User: What surface of the anti-sigma B factor antagonist from Nonomuraea does this nanobody cover?

Target: MEERGQGQKDGLAIGMWHSDVCPVIGLQGELQAATIGDFFDQMGRVLADRPDVVVVDLSRVAFCDFDGVSALAGADRRARQLGARLVLAGAQGRCAQILHRTGLDRILRPLPIEAQAATTMPA

Starting nanobody: QVQLVESGGGLVQPGGRLRLSCAASGFTFSEVNFQWYRQSPGTERELVAAISYFDDLTDYGDSVKGRFTISRDNAKTTVYLEMNSLKPEDTATYYCSAFEDMRRYWGRGTQVTVSS

Structure prediction before any mutation:
């Protein structure tokens, strides 16, 4: 799935693939005020299919601020409303630090290792 | 249906204090993070303070640390910003912000003017 060769603007590239039976949204770059809209658009498309589980792979997110964490929390709440479980995977560095500072890592239980599917992020 | 309404802004002398309120309706309040932003004419909107719904953890912009305090009251579904030791540089429109249903909401803002 070499889908989505388009790098999205403002330092966030988003890929989507399937790993076994669940969709995976891979994020690369920065999750912040200017890039949250693109994340919400992709998440909305994935959740429209009513999956049981959706994985957000954070292993290539270099920067995430409080807005980014708030967007992830909002996506989690929307997923739960639609009967889906949102799983965060691979957070590290500054991204893991902000998840910890805001408590989100204790609520969503980020997985320690990447569960990246076969496709690579665009760019 | 989802709404944020700020209040408490006004004219104050340097060194003074104000308390802003943000009434939130239509949110799942106890599971939502809230932020205060501000913007002066000709500048980009900047984060002032943020509060997590988990254990009420907070974050602040560098220019306001030690002077401003964000808090929340789940029973009143209201977020507060206590502003002490106000400076002319704090003059701005202050906005409350939060996400619901994967959409960012803004209040219409409340003006704070610090001038002698």

Model: It covers a mostly helical face. The binder's CDR3 lies on a hydrophobic patch that includes target I36, F40, M43 and L47, while CDR2 covers target F66, T102 and I107. Target D67, R77, R80 and R101 offer salt bridges. Numbering is sequential along each chain rather than by an antibody scheme. Every structure and outcome here is computed, with nothing measured.

User: What do V32T and D101N do to the binder?

Model: Together they give a better predicted binder, which becomes the template for further substitutions. In CDR1, V32 grazes target R77, whereas threonine has no steady contact. In CDR3, residue 101 brushes target R78 and Q81 as either aspartate or asparagine. These contacts don't explain the gain, and neither substitution can be credited alone.

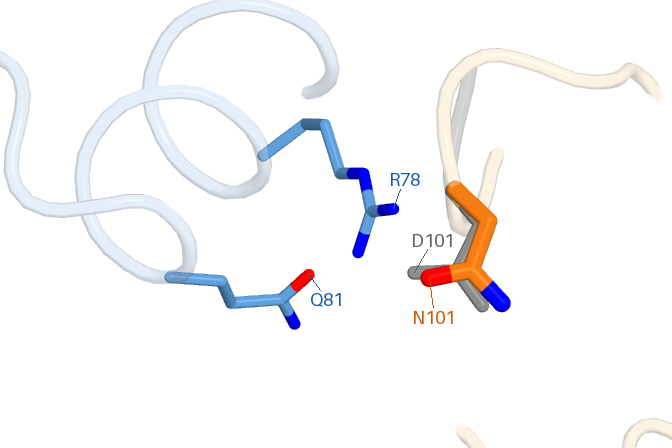
Binder D101N beside target R78 and Q81, with the old side chain gray, the new one orange and target residues blue. Only one of the repeated predictions is pictured each time, with dashes for its possible hydrogen bonds; some don't hold up in repeat predictions, and the text doesn't count them.

User: What about S52V with M102K?

Model: This design ranks far worse, and the template stays. In the template, CDR2's S52 hydrogen-bonds to the backbone of target T102, and CDR3's M102 nestles among target F40, M43, L47, A75 and R78. The variant cannot be placed reliably. Valine lacks the hydroxyl and lysine brings charge to a greasy pocket, so either could be responsible.

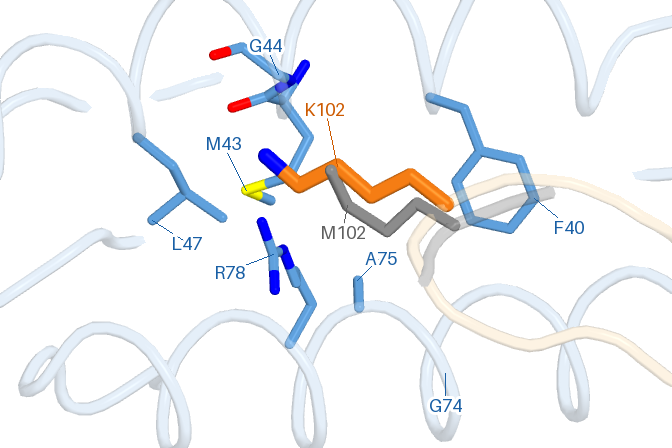
M102K laid onto the template's pose, among target F40, M43, L47, A75 and R78.

User: And E31Q with A50L?

Model: The pair is predicted to bind far more weakly and is dropped. No dependable pose emerges. Glutamine would give up the salt bridge from CDR1's E31 to target R80, and leucine may be too bulky where CDR2's A50 meets target F66.

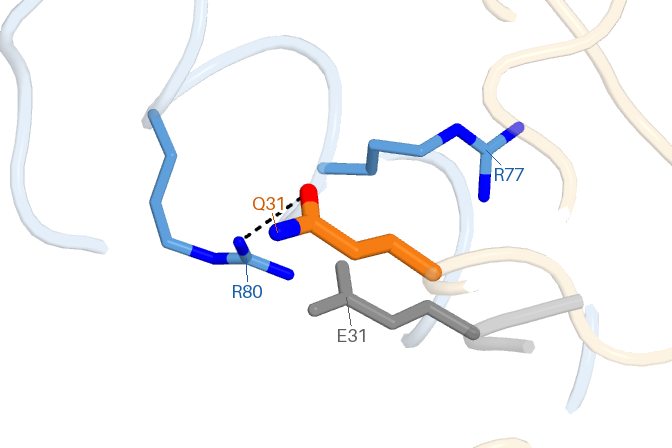
E31Q with target R77 and R80.

User: How do F99L and N101G fare?

Model: They come out far behind in the prediction. In CDR3, leucine still touches target I36, F40, S70 and A71, while glycine loses the light contact with target R78 and Q81. The salt bridge from binder D59 to target R101 also goes. Leucine may fill the patch less fully, or glycine may loosen the loop.

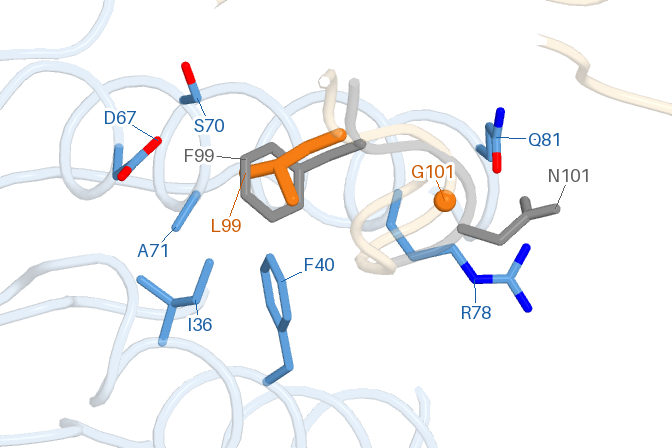
F99L and N101G with target I36, F40, S70, A71, R78 and Q81.

User: What does M102K do alone?

Model: It makes a poorer predicted binder. The nanobody docks differently, and lysine only skims target R4, outside methionine's pocket around target F40 and M43. The cost of burying a charge there is a likely cause.

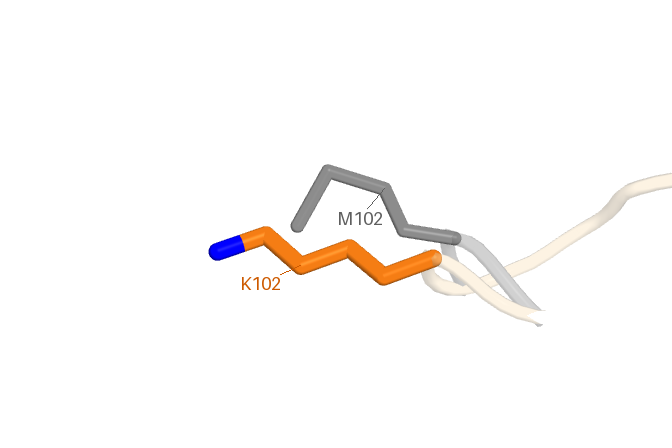
M102K with the template laid onto the variant's pose and no target residue near enough to draw.

User: What happens with Y53F and L57P?

Model: The design ranks about the same, so the template is unchanged. In CDR2, residue 53 trades packing against target I107 for a faint touch on A73. Proline keeps leucine's contact with target T102 and adds R101, and binder D55 gains a salt bridge to target R106. The gains and losses may cancel.

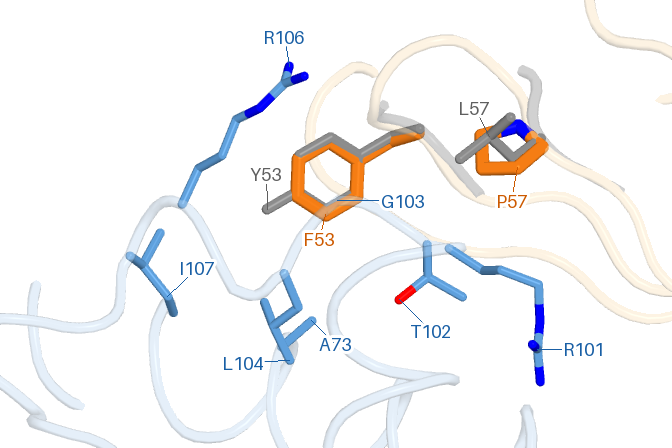
Y53F and L57P with target A73, R101, T102, R106 and I107.

User: And F54V?

Model: It outperforms the template in silico and replaces it. Phenylalanine at this CDR2 position rests on target G103, R106 and I107, whereas valine rests on G103, L104 and I107. Binder D55 gains a salt bridge to target R106, and binder E31 now leans on target R77. The smaller side chain plausibly keeps the hydrophobic contact while freeing R106 to pair, though that bridge also appears in the previous design without a net gain.

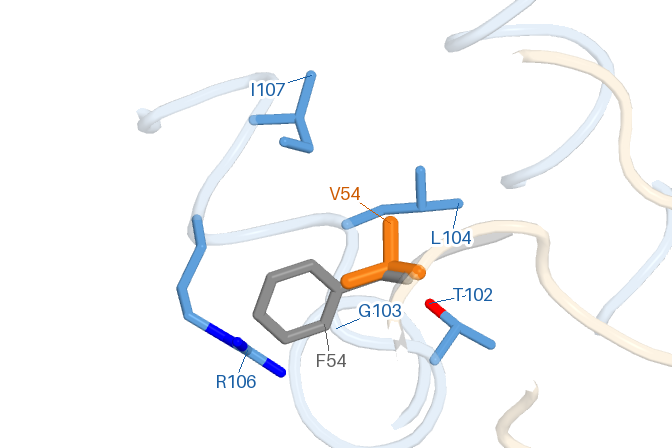
F54V with target G103, L104, R106 and I107.

User: How does I51W do?

Model: It ranks far worse. This CDR2 residue only grazes target F66 before and after, yet the pose changes. Position 51 usually points into a nanobody's core, so tryptophan may distort the loop from beneath.

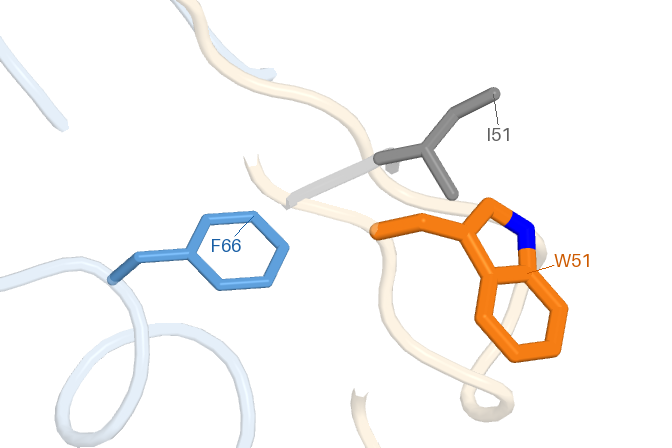
I51W beside target F66.

User: What about F99Y?

Model: It comes out level in the prediction and is not adopted. Tyrosine preserves the packing against target I36, F40 and S70 and the backbone hydrogen bond to R77, and adds a hydrogen bond to target D67. Binder E31 stops leaning on R77. The site seems to accept either ring.

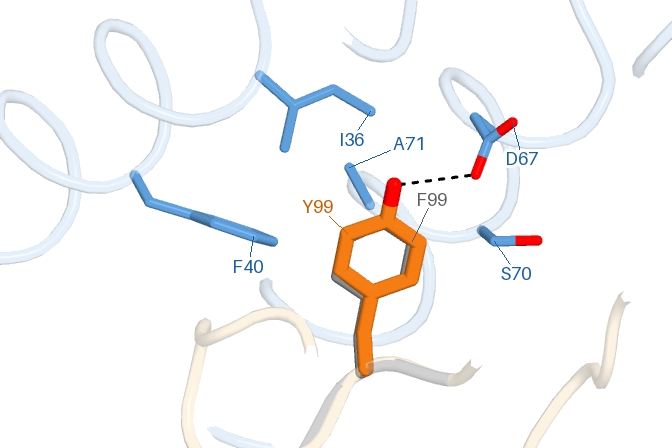
F99Y with target I36, F40, D67 and S70.

User: And F99Y together with M102K?

Model: That design underperforms in silico. The binder shifts, taking residue 99 from its usual patch to target A33 and A34, and lysine holds none of methionine's contacts. Since F99Y alone is neutral, lysine is the likely cause.

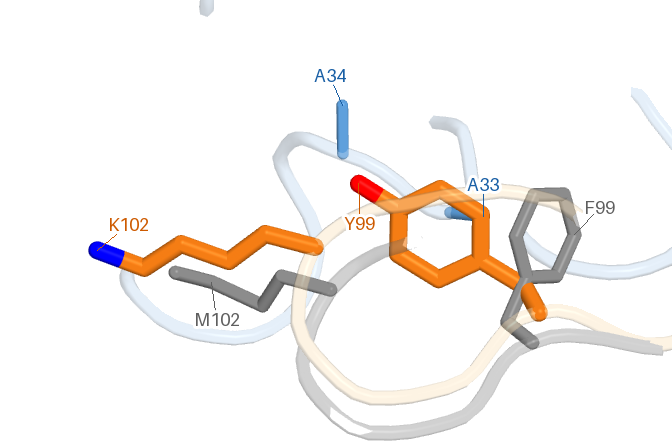
F99Y and M102K with target A33 and A34, the template laid onto the variant's pose.

User: What do V54F and M102G do?

Model: They yield a far poorer predicted binder. In an altered pose, the restored phenylalanine lies on target S70, A73 and G74, away from valine's site by L104. Glycine has no side chain to fill methionine's pocket and makes no lasting contact. An empty pocket probably adds to the cost of undoing F54V.

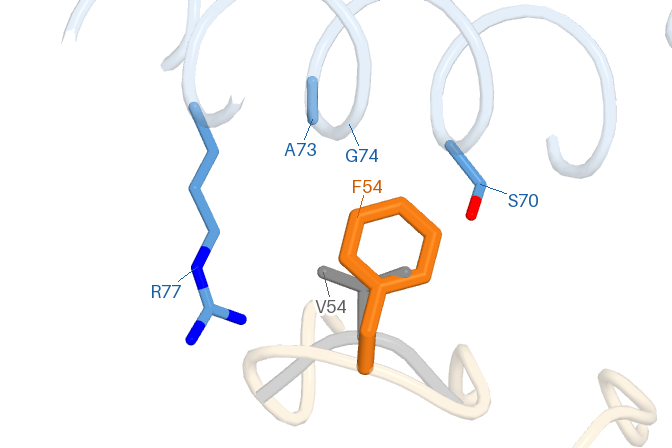
V54F with target S70, A73, G74 and R77, the template laid onto the variant's pose.

User: How about N33A with M102E?

Model: Predicted binding is far weaker, and no pose can be trusted. In the template, CDR1's N33 sits against target F66 and S70 and hydrogen-bonds to S70, a bond alanine's side chain cannot make. Glutamate would put a charge in methionine's hydrophobic pocket. Either could contribute.

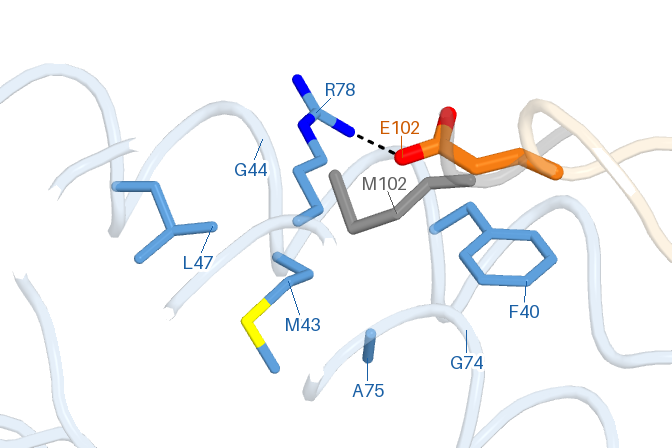
M102E with target F40, M43, L47, A75 and R78.

User: What does M102K alone do now that the template carries V54?

Model: It again ranks worse. The pose changes, and lysine finds no steady partner in place of methionine's pocket. The CDR2 gain apparently cannot make up for that anchor.

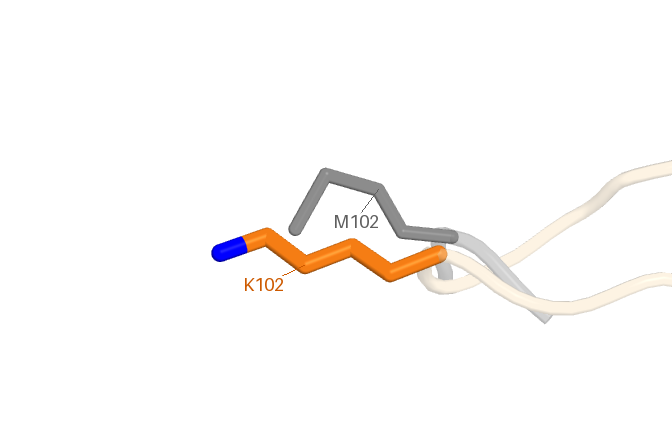
M102K with the V54 template laid onto the variant's pose and no target residue within drawing range.

User: And E100V?

Model: It roughly ties with the template in the prediction and is not kept. CDR3 loses its salt bridge to target R77, and valine makes no steady contact. Binder E31 also loses its packing on target R77 and its bridge to R80. Meanwhile, binder F99 reaches target D67, and binder N101 hydrogen-bonds to target Q81. Either these compensate, or the bridges contribute little.

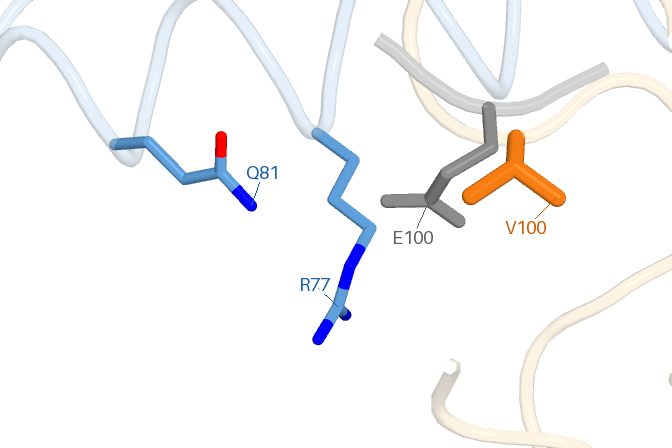
E100V with target R77 and Q81.

User: What about E100Y with M102K?

Model: This design falls far behind in the prediction. The binder sits differently, with neither residue engaging the target, so both the bridge to target R77 and the pocket contacts vanish. The drop exceeds that for M102K alone, suggesting that tyrosine adds a cost here, although valine at 100 is tolerated by itself.

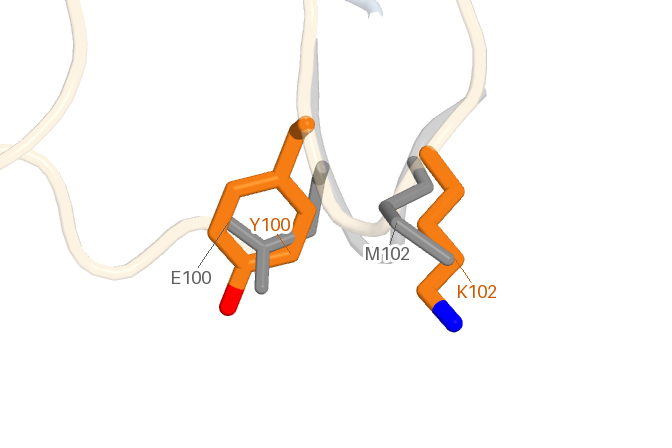
E100Y and M102K with the template laid onto the variant's pose and no target residue close enough to show.

User: How do Y53V and F99I fare?

Model: They rank far worse. Residue 53 moves from target L104 to I107. Isoleucine touches target F40, S70 and A71 but loses I36 and the backbone hydrogen bond to R77. Binder L57 gains target R101, but binder E31 stops packing against R77, and binder N33 loses target F66 and its hydrogen bond to S70. A branched side chain may replace the flat ring at 99 poorly, though Y53V could share the blame.

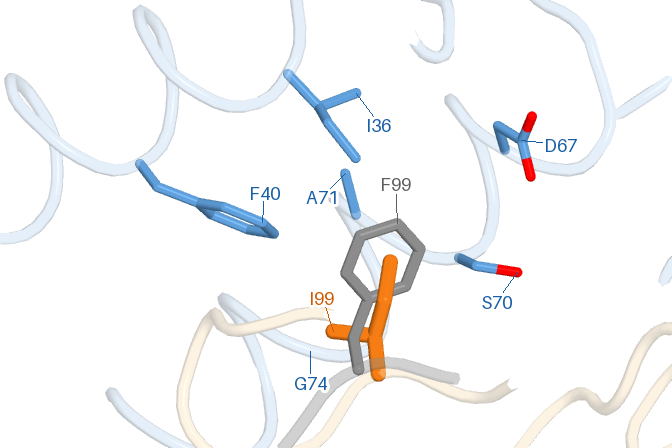
F99I with target I36, F40, S70 and A71.

User: Which design is best overall?

Model: The template carrying V32T, F54V and D101N ranks far better than the start, and its interface is predicted with confidence.

Its sequence: QVQLVESGGGLVQPGGRLRLSCAASGFTFSETNFQWYRQSPGTERELVAAISYVDDLTDYGDSVKGRFTISRDNAKTTVYLEMNSLKPEDTATYYCSAFENMRRYWGRGTQVTVSS

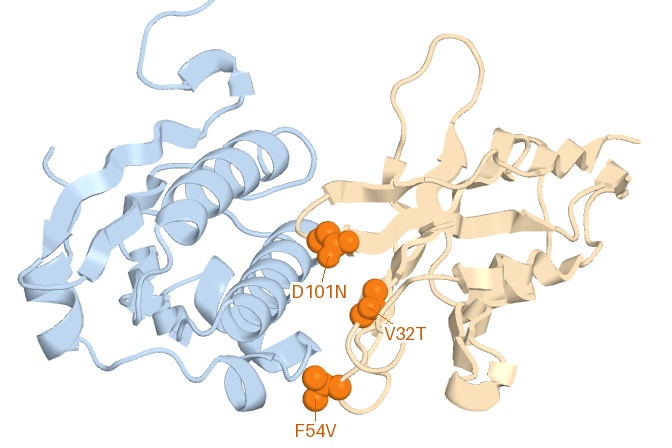
The whole final complex, with the target pale blue, the binder pale orange and side chains that differ from the start as orange spheres.

User: What does this target want from a binder?

Model: The predictions favor hydrophobic anchors in CDR3: methionine at 102 for the pocket around target F40, M43 and L47, and probably an aromatic ring at 99 against target I36 and F40. In CDR2, they prefer valine to phenylalanine at 54, beside target L104 and I107, with binder D55 pairing with target R106. The best design also keeps small polar side chains at 33 and 52, hydrogen-bonded to target S70 and T102 respectively, while the salt bridge from binder E100 appears dispensable.

They disfavor lysine at binder 102 and tryptophan at 51. Glycine or glutamate at 102, leucine or isoleucine at 99, and extra bulk at 50 also look risky, although that evidence comes only from paired substitutions.